Q: A tryptophan on one of the target's strands lies against two of the binder's helices. What are these proteins?

A: The target is a transposase IS200-like domain-containing protein from Planctomycetota, and its partner is a 66-residue minibinder. Every structure and binding change here comes from computation, with no laboratory measurement.

Q: The target sequence is MPRLIGYHWVKSCYGQWFPGDERGHWSEAWDEQIGYIEPHILHPGDPMRRRMAEERTKHPPAVLDNTMIRVVADTIANCSTASDWNVAAIAIEPTHVHLAMTQTARDVNKTVKWLAYQTAKSIHRLTSHTGPVWCKGRWLEFIDDASHWENLNRYINEHNERRYGTPHPFHFVIQ

The starting binder, our first parent, is SEVMDKLYEWLVMAADGDEELVIQAISDISKLIETVDLSDDDYKFAVRLLVNIVRNYELDQDDDDN

A model of the two together, with the target as the first chain:
Amino acid sequence: MPRLIGYHWVKSCYGQWFPGDERGHWSEAWDEQIGYIEPHILHPGDPMRRRMAEERTKHPPAVLDNTMIRVVADTIANCSTASDWNVAAIAIEPTHVHLAMTQTARDVNKTVKWLAYQTAKSIHRLTSHTGPVWCKGRWLEFIDDASHWENLNRYINEHNERRYGTPHPFHFVIQ
Amino acid sequence: SEVMDKLYEWLVMAADGDEELVIQAISDISKLIETVDLSDDDYKFAVRLLVNIVRNYELDQDDDDN
């Protein structure tokens, strides 16, 4: 029986990605390892697909500014306090959120839907942003390996080191 | 590592949930696995990422609980 350690949840901001998006390119730093020559080797950059996807977008992209990041953080902290799980690590970027959450006795799929709903609701109530906040999809992964969990936590905390100069800028994180 | 950073970027792209983006992430990760001599850790992560992208997409397609 696998030992559940926790979950990795990712939610992307609305409108951050399009089919054909150039952001999928390998960086030039990869040239030395794989012989990078053109973006098409490593991602789907296609101006026609991108243009078609952009034409279907009804709302502007959501980008989390510092106020919205604080709102998301406070909302997740409140949700955790009201629940049976803790935040082991969290990074709230302008374009997406990474959450390492501990086990819960509740349905984790419903829990992360609740988190997405509560954070979007809080942003609409407490900031000037009026459009969609999150994409429809999400990443949710069950973590049952200690080294994987440790690597994930380190990866998430590195975001905070880059942004704030500390791996733990949020007091509600339970190590 | 830059490989891990790129894999996480594809993870975030796939988390969007758009079918074309999910398929593209799968294609890009598969290409990486086929063309780059990955470390054991990077290879394991890339394979796990592929599996979980498909799993997450299938779960998003189900009639979900209200």

In its first helix, Y8 touches target H8, L152 and Y155, and W10 touches target W26. In the second, L21 meets target W17, F18 and P19. How does Y8W/W10L/L21V change affinity?

A: The prediction barely moves, so the parent stays. W8 adds target H98, L10 keeps target W26, and V21 loses target P19. All three stay hydrophobic, which may explain the tolerance.

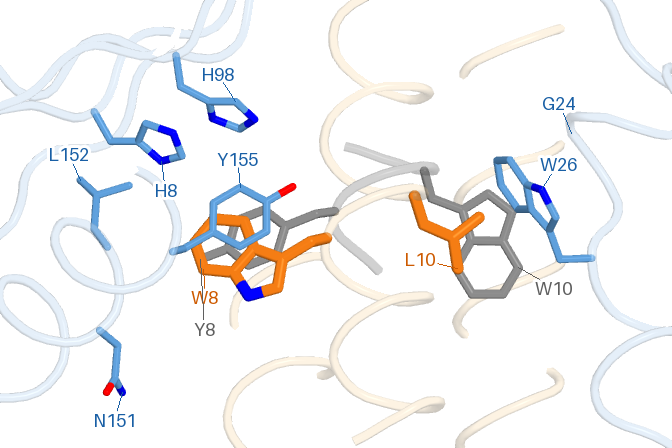
Y8W and W10L near target H8, W26 and Y155, with old side chains gray, new ones orange and target residues blue. In every panel, a dashed line is a polar contact in that particular model; the discussion ignores those that don't recur across predictions.

Q: Binder E2, near the N-terminus, rests on target W30. Is E2R better, worse or the same?

A: About the same, as modelled. R2 only grazes target W26, D31, Q33 and I34.

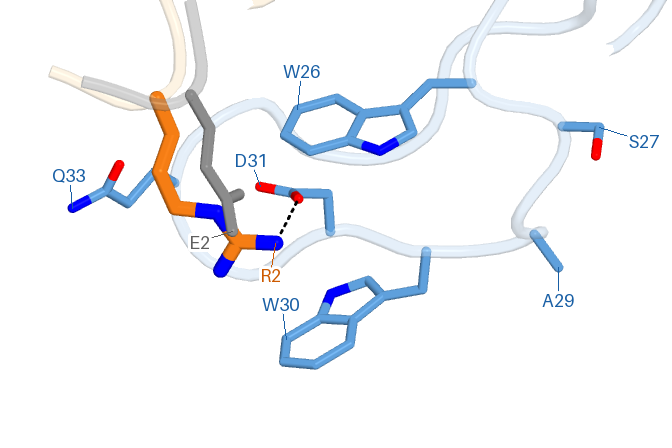
E2R near target W30 and D31.

Q: In the binder's third helix, I53 lies against that tryptophan, target W139. Following I53F, how does binding compare?

A: It is predicted to be far worse. The complex cannot be modelled reliably, so the new contacts are unknown; perhaps the larger ring doesn't fit.

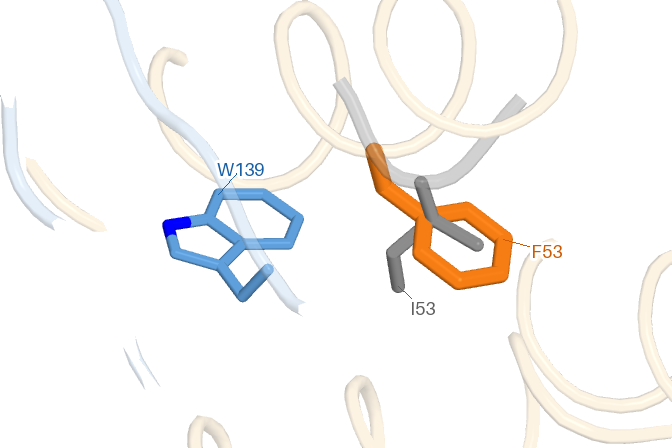
I53F beside target W139.

Q: Binder D16, ending the first helix, touches target C135 and bonds backbone to backbone with target G137. In the second helix, E20 touches target P19, while D28 has no stable contact. Does D16T/E20D/D28S impair binding?

A: No, predicted binding improves, making this the parent. T16 keeps those contacts and adds target W17. D20 meets target M48 and forms a salt bridge with target R51, while S28 brushes target W26. Threonine's methyl group and the new charge pair could both help, but neither is tested alone.

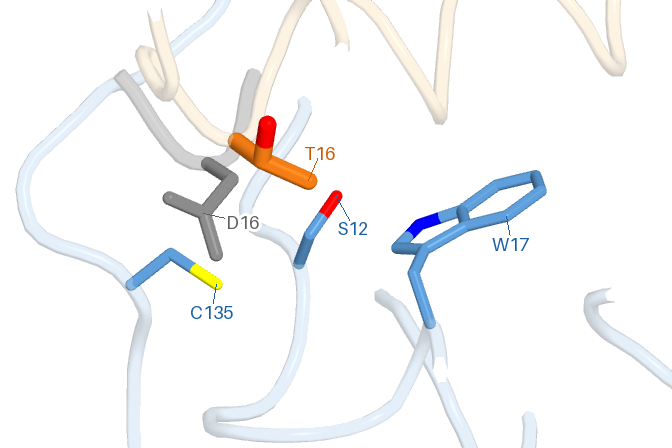
D16T among target S12, W17 and C135.

Q: Binder D60, in the third helix, now touches target G137 and hydrogen-bonds to the backbone of target R138. What's D60N likely to do?

A: Likely enhance binding, and this design becomes the parent. N60 makes the same contacts, so they don't explain the gain. A neutral amide may be easier to bury against backbone.

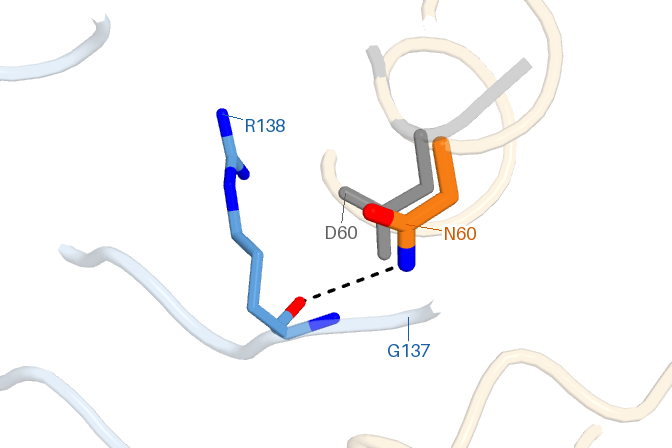
D60N beside target G137 and R138.

Q: Binder K6 skims target H25, L21 touches target W17, P19 and M48, and Q24 touches target P19. Does K6A/L21M/Q24E hurt or help?

A: Neither, by prediction, so the parent stays. A6 meets target W26, M21 lies against target W17 and M52, and E24 hydrogen-bonds to target H40. The exchanged contacts may balance out.

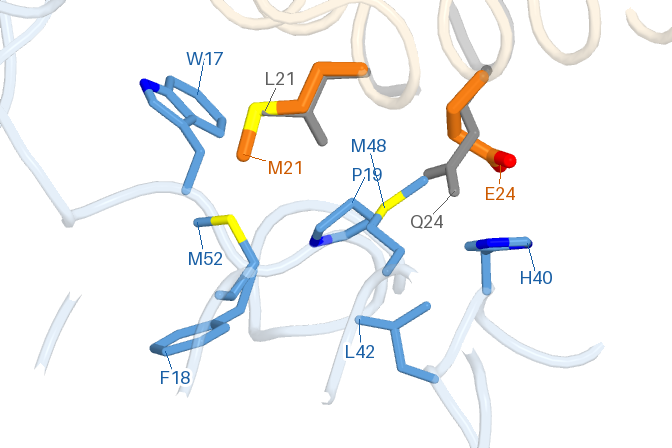
L21M and Q24E near target W17, H40 and M52.

Q: In this parent, binder E2 sits near the like-charged target D31. How does E2R change affinity here?

A: Probably very little. R2 forms a salt bridge with target D31 and touches target Q33, but an exposed charge pair may be worth little in water.

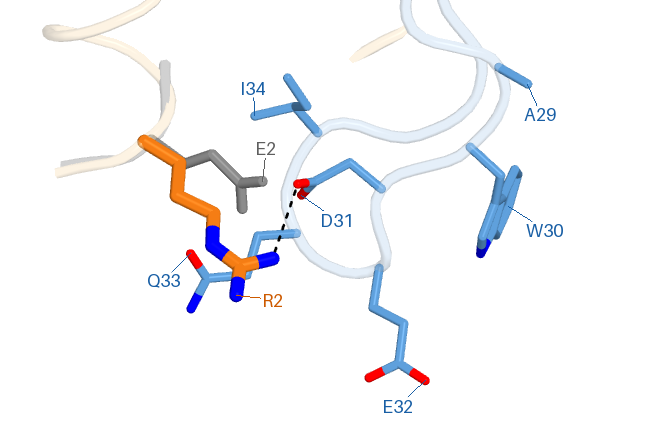
E2R near target D31 and Q33.

Q: Binder A15, in the first helix, touches target V10 and W139 and pairs with target R138's backbone. L21 meets target W17, P19 and M48, while third-helix N52 touches target W139 and hydrogen-bonds to target E141. Is A15W/L21Y/N52E better, worse or the same?

A: Far worse in the prediction, and the binder shifts. W15 and binder L11 both lose target V10, Y21 bonds to target F18's backbone, and E52 loses the bond to target E141. Crowding or the neighboring acids could be responsible.

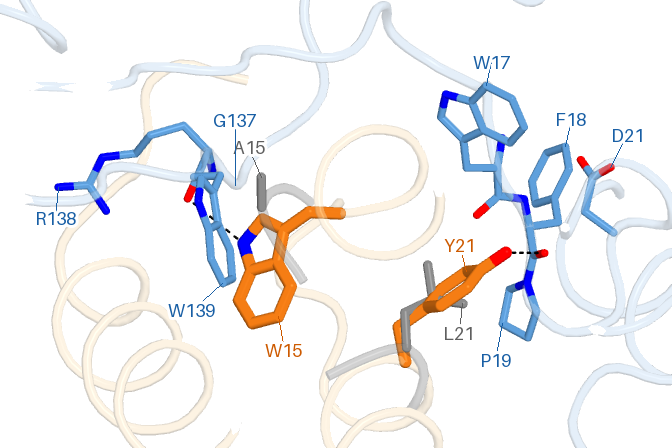
L21Y and A15W near target W17, F18 and W139.

Q: Binder E2 still sits near target D31. Following E2L, how does binding compare?

A: Comparably, as computed. L2 touches target W30 and Q33, apparently to little advantage.

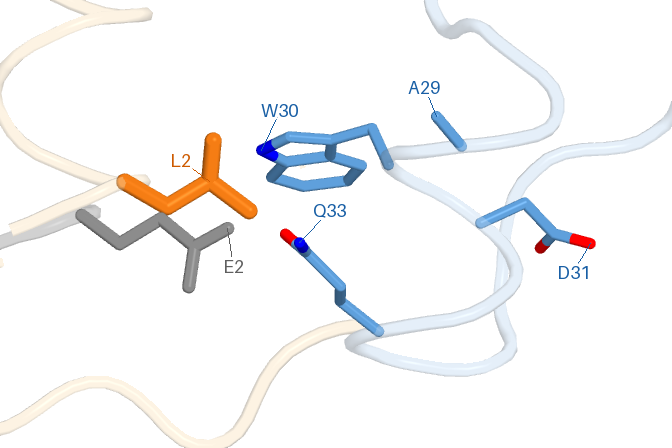
E2L near target W30 and Q33.

Q: Besides E2 near target D31, take binder K31 and Y57, in the second and third helices, both without lasting target contacts. Does E2P/K31E/Y57F impair binding?

A: No, predicted binding is preserved, without improving on the parent. P2 touches target Q33, and F57 stays clear. E31 touches target I37 and bonds to target E38's backbone, though their like charges may offset that.

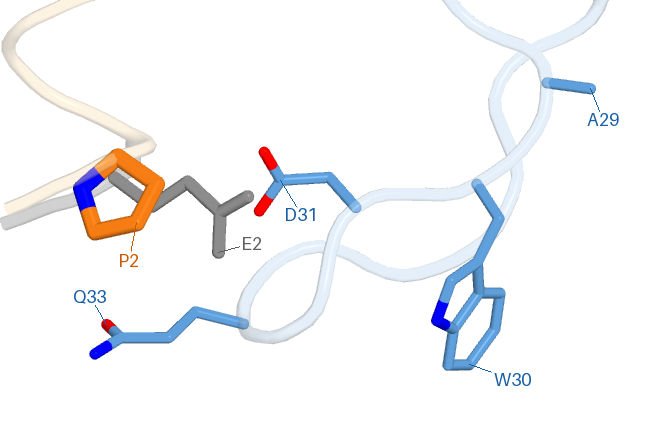
E2P near target W30 and Q33.

Q: Binder K31 has no settled partner, and R48 grazes target E141 and H148. Third-helix N56 touches target W139 and hydrogen-bonds to target R138 and the backbone of target L140. What's K31R/R48M/N56S likely to do?

A: Likely diminish binding greatly. R31 reaches target H40, M48 makes no stable contact, and S56 bonds only to target R138's backbone. Serine may be too short to replace the amide, though the other edits could contribute.

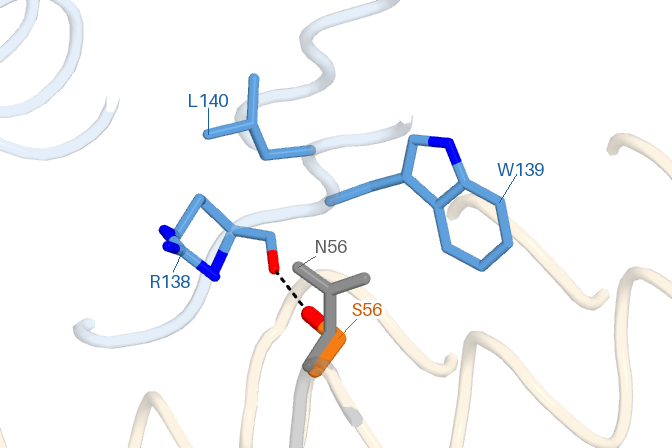
N56S beside target R138, W139 and L140.

Q: Does E2A, removing the binder's acid near target D31, hurt or help?

A: Neither, in the model. A2 bonds to target Q33 through its backbone. This side chain seems to matter little.

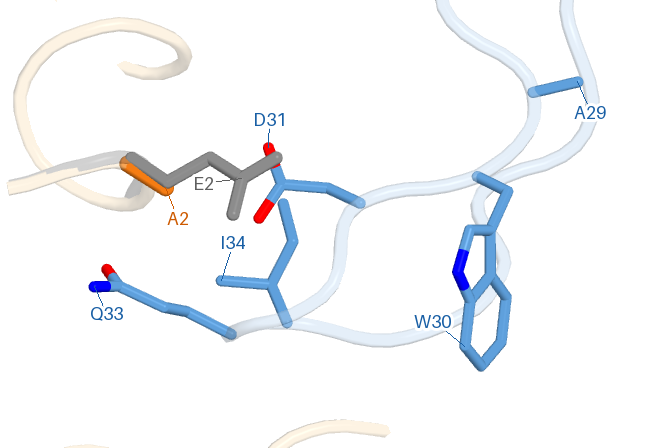
E2A near target D31 and Q33.

Q: Binder A15 lies against target V10, R138 and W139, Q24 touches target P19, and L32 has no steady partner. How does A15W/Q24L/L32M change affinity?

A: Probably lowers it sharply. W15 loses target V10 and the backbone pairing with target R138. L24 adds target H40, and M32 brushes target I34. Both designs with A15W fall steeply, suggesting limited room, though it is never tested alone.

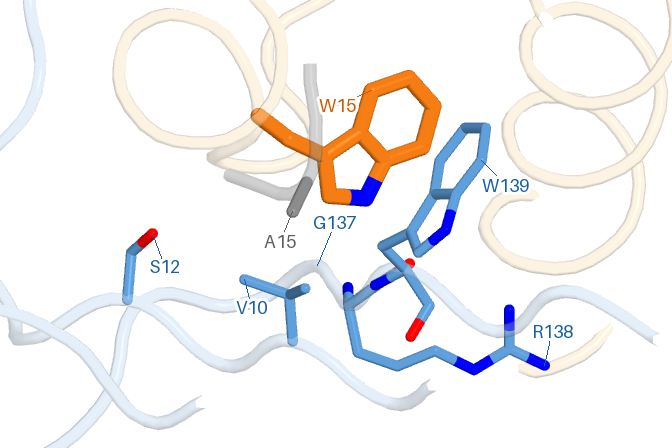
A15W among target V10, R138 and W139.

Q: Binder L21 touches target W17, P19 and M48. Is L21I better, worse or the same?

A: Predicted about the same. I21 trades target M48 for target F18, so this greasy patch seems to accept several shapes.

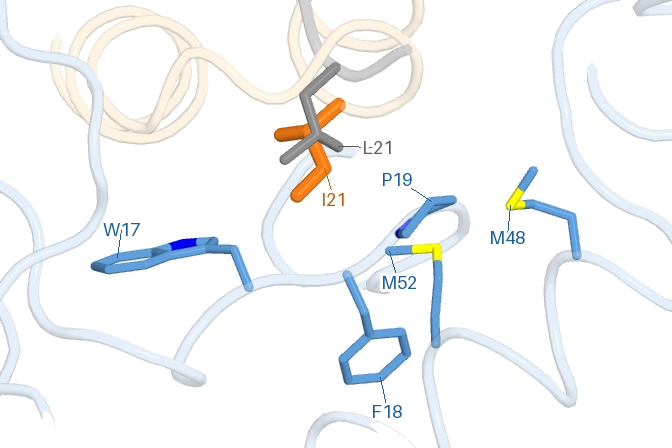
L21I near target W17, F18 and P19.

Q: Binder M4 has no persistent contact, Y8 touches target H8, L152 and Y155, and D20 meets target M48 and R51. Following M4Q/Y8L/D20I, how does binding compare?

A: It is predicted to be far weaker, and the binder moves. Q4 stays clear, L8 keeps only target Y155, and I20 touches target P19 and M48 without the salt bridge. Losing the ring, the charge or both may be the cause.

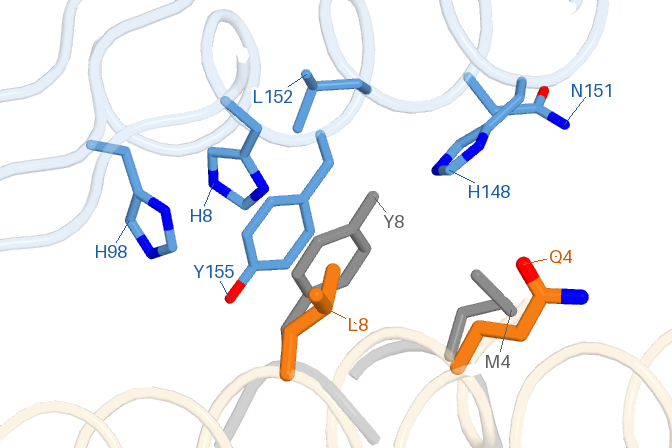
Y8L and M4Q near target H8, L152 and Y155.

Q: Which design is best overall?

A: D16T/E20D/D28S/D60N, predicted to bind far better than the start: SEVMDKLYEWLVMAATGDEDLVIQAISSISKLIETVDLSDDDYKFAVRLLVNIVRNYELNQDDDDN

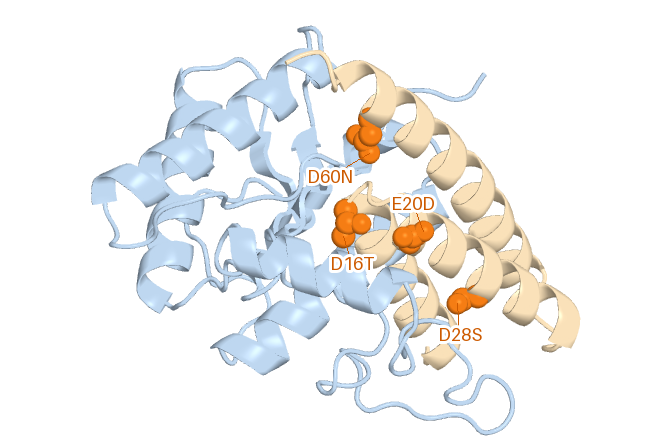
The final complex, target pale blue and binder pale orange, with changed side chains as orange spheres.

Q: What does this target want from a binder?

A: The predictions favor compact hydrophobic packing around target W139, from binder L11, A15, L49 and I53. Beside it, they favor amides at binder 52, 56 and 60, hydrogen-bonding along target R138 to E141.

Less certainly, since these edits come in groups, they favor an aromatic at binder 8 against target H8, L152 and Y155, threonine at 16 by target W17, and aspartate at 20 facing target R51. Binder 21 accepts several aliphatic side chains, and binder 2 tolerates everything tried.

They argue against phenylalanine at binder 53 and, more tentatively, tryptophan at 15, an acid at 52 or a shorter side chain at 56.